The target was a MIB/HERC2 domain-containing protein from Eumetazoa, possibly just one domain of it. The site combined an exposed loop, several strands and a short helical stretch, and the binder was a 122-residue nanobody. All structures and outcomes here came from computation, and none was measured.

Target sequence: MAMNLLGTRVVRGQDWEWGNQDGGEGFVGTVAQVGKDKKSPATAQLVYVQWDCGRKHDYRAGKQGKHDLRVFCLTNGGE

Starting nanobody, numbered sequentially along the chain: QVQLVESGGGSVQPGESLRLSCQASGRTFSEISMAWYRQAPGKQRELVARISRAGFIEYGDSAWGRFTISRDNTRNTVYLQMTSLNVEDTAVYYCNGELLLKYSDEGVITYWGRGTQVTVSS

At the start, the binder's CDR2 lay against the strands, with F56 packed among target Q33 to G35, L46 to Y48 and D58. Its CDR3 reached the loop running from target E17 to Q21. Each mutant was built on the parent, the best design up to that point.

R53E and F56Y, placed in CDR2, shifted predicted binding unfavorably. Binder R53 had packed on target W18 and formed a salt bridge with D58, while F56 had lain against the strands. The mutant could not be positioned reliably, so its contacts were unknown. A glutamate facing D58 would plausibly be repelled, but the new tyrosine hydroxyl may also have mattered.

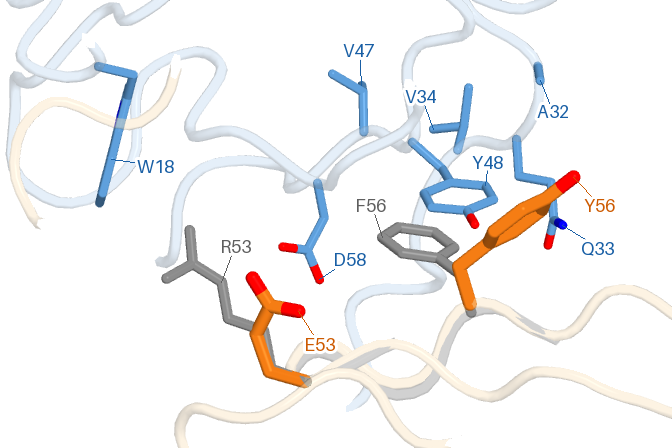
F56Y and R53E, laid onto the parent's pose near target W18, Y48 and D58, with old side chains gray, new ones orange and target residues blue. In every panel, a dashed line is a polar contact in that particular model; only those that persist from model to model count as bonds in the text.

Following R53N and K102L, the modelled complex showed impaired binding, and its pose was again uncertain. The edits removed two positive charges from the binder, one paired with target D58 and the other, in CDR3, with E17. Either loss could have been responsible.

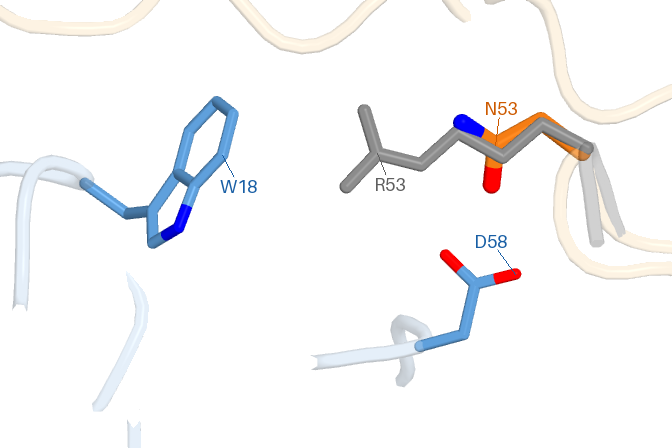
R53N, laid onto the parent's pose near target W18 and D58.

Once S33Q, S104T and T110D were in the sequence, predicted affinity was higher. In CDR1, S33 had only grazed target H57, whereas the longer glutamine hydrogen-bonded to the backbone of K56. In CDR3, position 104 still brushed target G19 and N20, and 110 still had no consistent partner. Binder D105 gained a backbone hydrogen bond to target N20, while Y103 lost its bonds to E17. No single edit could take the credit, and all three were carried forward.

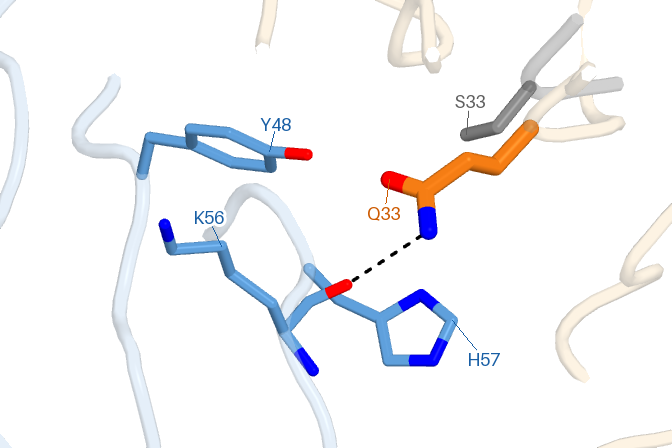
S33Q beside target Y48, K56 and H57.

L100M, in CDR3, was predicted to strengthen binding. The parent's leucine packed on target W18 and H57, and methionine kept both while also reaching Q21. I suspect the longer, unbranched chain fitted better among the three. This mutant became the parent.

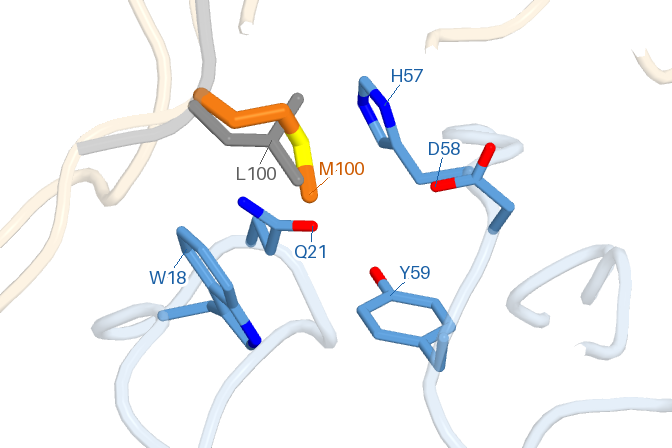
L100M among target W18, Q21 and H57.

Adding Y103G, E106D and G107D to CDR3 moved computed binding the unfavorable way. In this parent, binder 103 again had a backbone hydrogen bond to target E17, and glycine preserved it. However, both 106 and 107 lost their backbone bonds to target Q21, and the salt bridges that binder E98 and D110 now made with target R55 disappeared. The loop may have settled differently, perhaps because aspartate cannot adopt all of glycine's conformations.

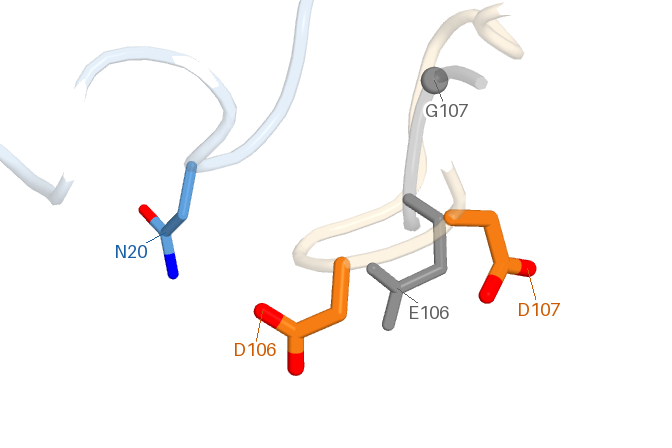
G107D and E106D near target N20, with the parent laid onto the new pose.

With I57M, the modelled complex showed essentially unchanged binding, and the parent stayed. This CDR2 residue hydrogen-bonded to target Q33 through its backbone both before and after, which probably made the side chain matter little.

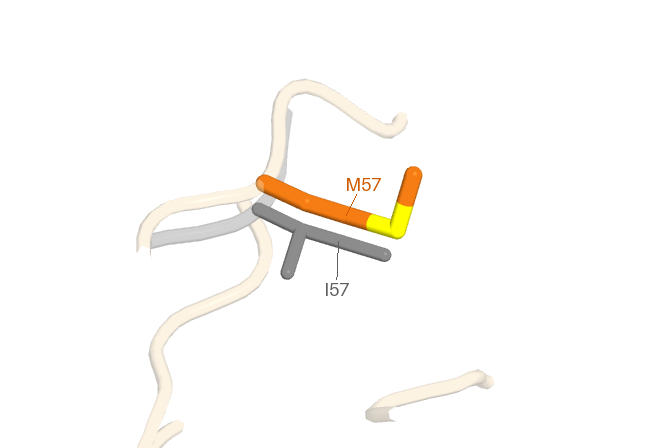
I57M, with no target residue near enough to be drawn.

Once M100H and E106D were introduced, expected affinity was lower. Histidine packed on target W18 and H57 and hydrogen-bonded to the latter, but gave up methionine's contact with Q21. Binder 106 lost its backbone bond to Q21, and E98, V108 and D110 all let go of target R55. Both mutants carrying E106D thus showed similar losses, though it was never tested alone.

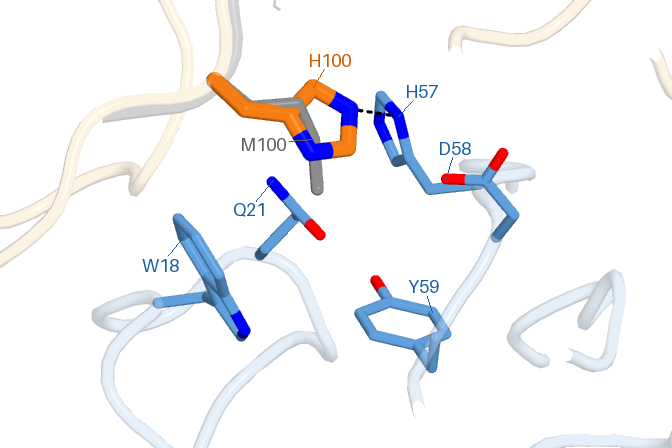
M100H among target W18, Q21 and H57.

E31D was predicted to leave binding about the same and was not kept. Neither acid made a lasting target contact from this CDR1 position, so shortening the side chain had little to disturb.

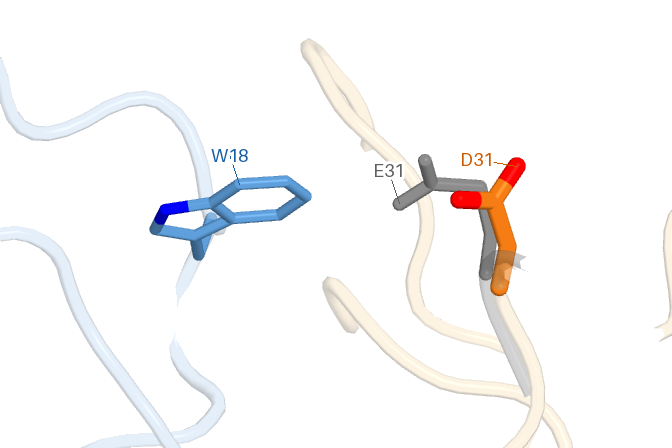
E31D, with target W18 nearby.

S52A, M100L and V108I together shifted predicted binding unfavorably. Alanine still packed on target Y48 and D58 but lacked the hydroxyl that had bonded to D58, and leucine fell short of Q21. Isoleucine extended the packing at 108 from target R55 to Q21 and H57, yet binder E98 lost its R55 salt bridge and E106 its backbone bond to Q21. Since the return to leucine undid an earlier gain, it probably contributed.

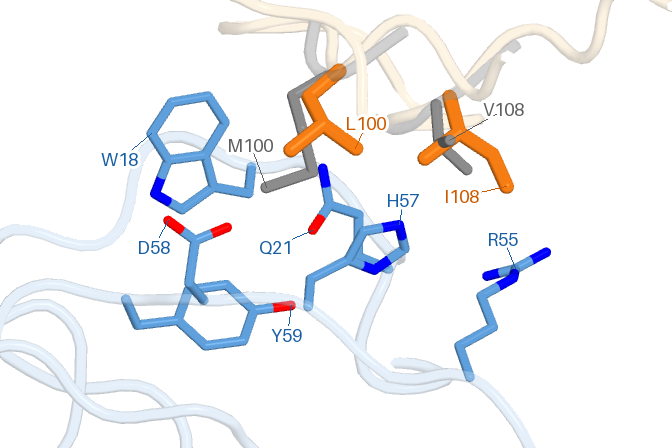
M100L and V108I near target W18, Q21, R55 and H57.

Following K102Y, the computed complex showed impaired binding. Tyrosine packed on target E17 and W18 as lysine had, but could not form the salt bridge with E17. The missing charge was the simplest explanation, although the ring's bulk could also have counted.

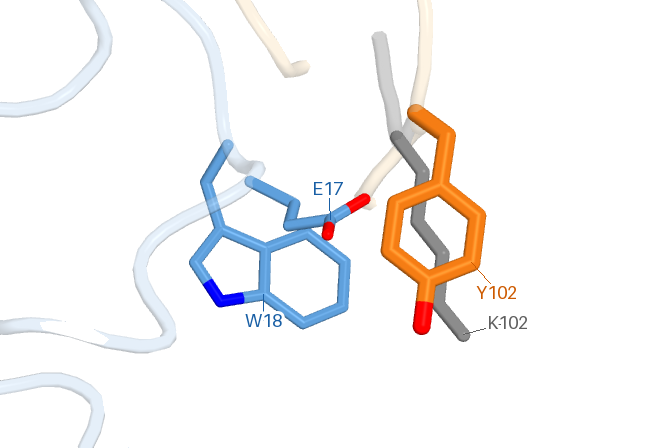
K102Y against target E17 and W18.

With D110Q in the sequence, predicted affinity was far lower. The aspartate had formed a salt bridge with target R55, and neutral glutamine found no regular partner. Binder E98 also lost its R55 salt bridge and its hydrogen bond to H57, and V108 came off R55. I infer that this one acid helped hold the neighboring parts of CDR3 against the target.

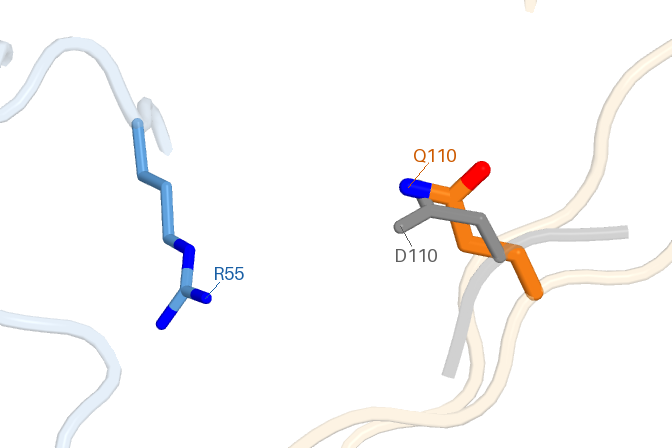
D110Q near target R55.

E98T with D110E was expected to weaken binding. Threonine still packed on target H57 but lost glutamate's hydrogen bond to it and the salt bridge to R55. E110 kept its charge yet failed to engage R55, and binder V108 lost that contact too. A negative charge at 110 was apparently not enough, at least without E98.

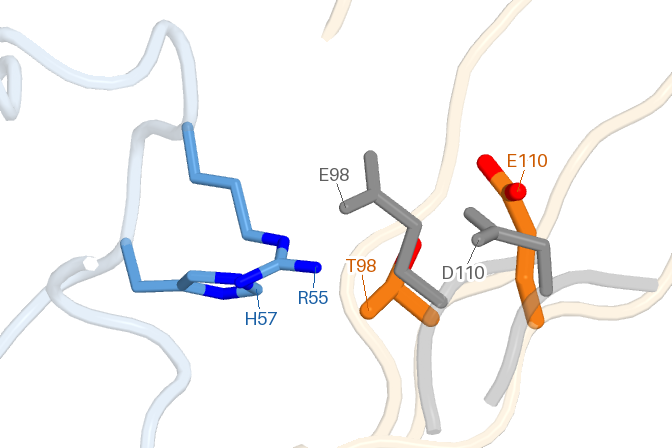
E98T and D110E near target R55 and H57.

E98L and Y103K, placed in the parent, shifted modelled binding strongly for the worse. Leucine retained only the packing on target H57, while K103 kept the backbone bond to E17. Binder V108 and D110 lost target R55, E106 lost its backbone bond to Q21, and R50 sat close to the like-charged target K56. Removing the acid at 98 seemed again to loosen the hold on R55, though the lysine may have shared the blame.

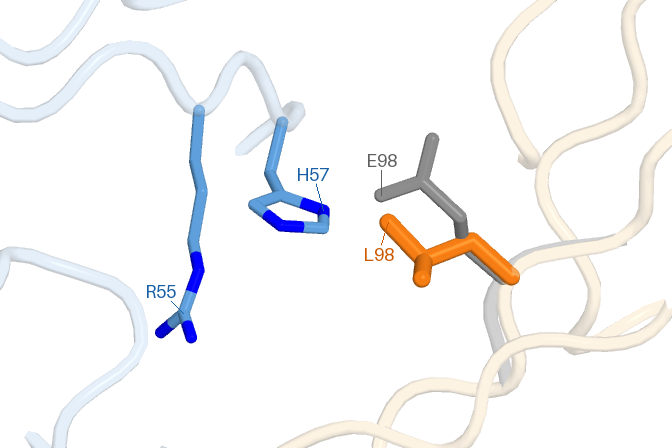
E98L near target R55 and H57.

Following Y103N and D105P, the predicted complex showed greatly improved binding. Both CDR3 positions kept their backbone hydrogen bonds, 103 to target E17 and 105 to N20. Elsewhere, binder Q33 gained packing on target H57, and A54 and F56 on the helical T43, while K102 lost its E17 salt bridge. Proline may have stiffened the loop in a useful shape, but the local contacts did not explain so large a gain. Both edits were carried forward.

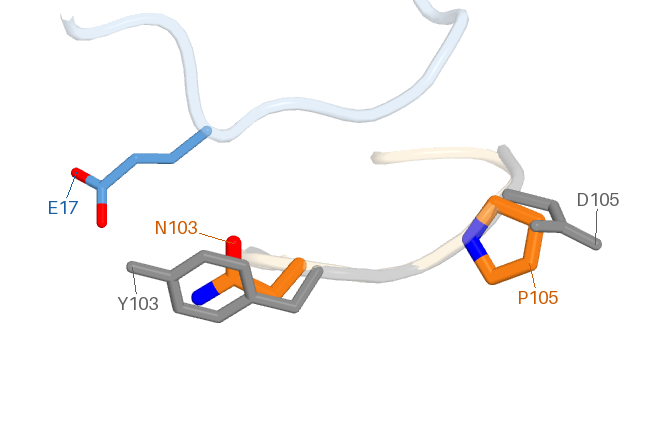
D105P and Y103N near target E17.

Once E58M, N103K and E106V were in place, computed affinity was far lower. In CDR2, methionine packed on target K56 but could not replace glutamate's salt bridge. K103 kept the backbone bond to target E17, whereas V106 lost the one to Q21 and only skimmed the loop. The recently gained packing on target H57 and T43 vanished too. The three edits' effects could not be separated.

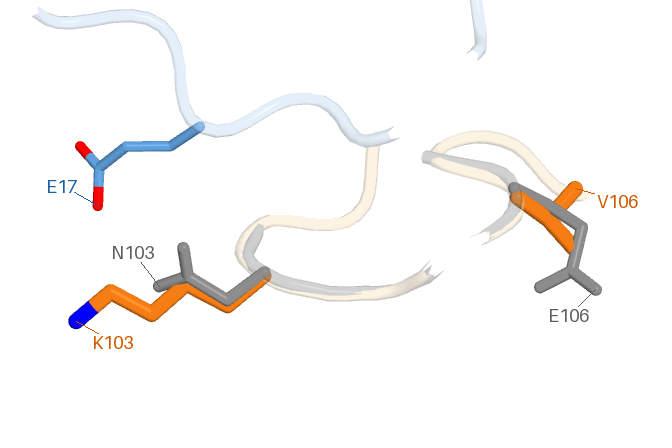
E106V and N103K near target E17.

S52T with A54Q was predicted to weaken binding greatly. Threonine reproduced serine's packing on target Y48 and D58 and its hydrogen bond to D58. Glutamine kept the backbone bond to D58 but packed on L46 and D58 instead of T43, which binder F56 also left. The larger side chains may have crowded CDR2, although the contact changes looked modest for such a drop.

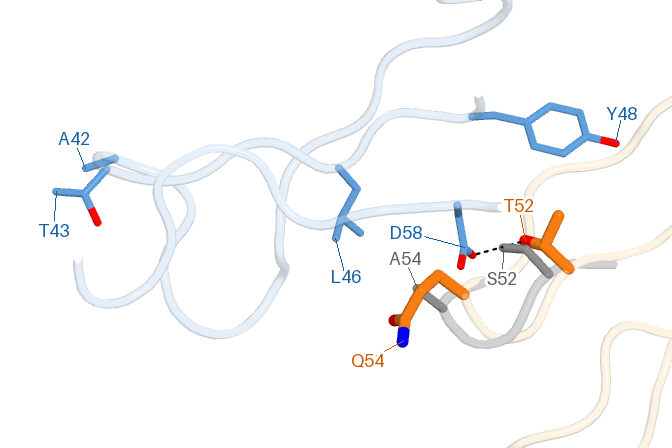
A54Q and S52T near target T43, L46, Y48 and D58.

The best design overall carried S33Q, L100M, Y103N, S104T, D105P and T110D. It was predicted to bind far better than the starting nanobody, with a confidently modelled interface.

Final sequence: QVQLVESGGGSVQPGESLRLSCQASGRTFSEIQMAWYRQAPGKQRELVARISRAGFIEYGDSAWGRFTISRDNTRNTVYLQMTSLNVEDTAVYYCNGELMLKNTPEGVIDYWGRGTQVTVSS

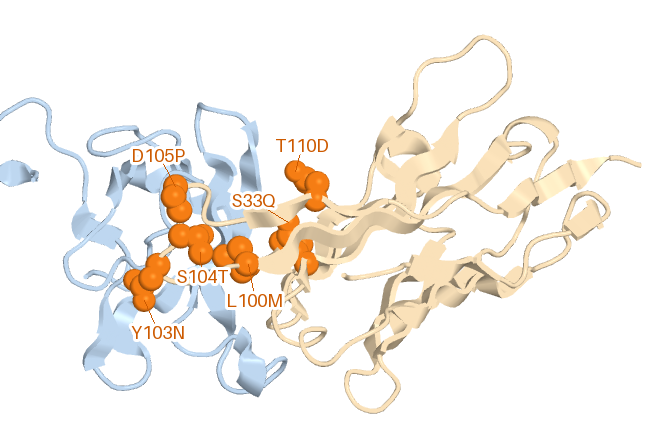
The final complex, with the target pale blue, the binder pale orange and side chains that differ from the start as orange spheres.

The predictions favored a binder that matched this site's charges. Target R55 was best served by binder D110 and E98, with V108 packed alongside, and D110 had the clearest individual support. Target D58 suited binder R53 and the hydroxyl of S52, while target K56 paired with E58 and took a backbone hydrogen bond from binder Q33. These preferences rested on combined edits. Lysine did better than tyrosine at 102, although its salt bridge was absent from the final model.

For packing, the models favored flexible methionine at binder 100, between target W18, Q21 and H57, and retained aromatic F56 against the strands with small A54 next to target T43. Along the target's loop, they favored N103 with P105, followed by E106 and G107, all bonding through the backbone. Binder 31 and 57 tolerated conservative swaps. The changes to avoid, on these predictions, were neutralizing the acids facing R55, removing the positive charge facing D58, enlarging 52 and 54 together, and disturbing the CDR3 backbone where it met Q21.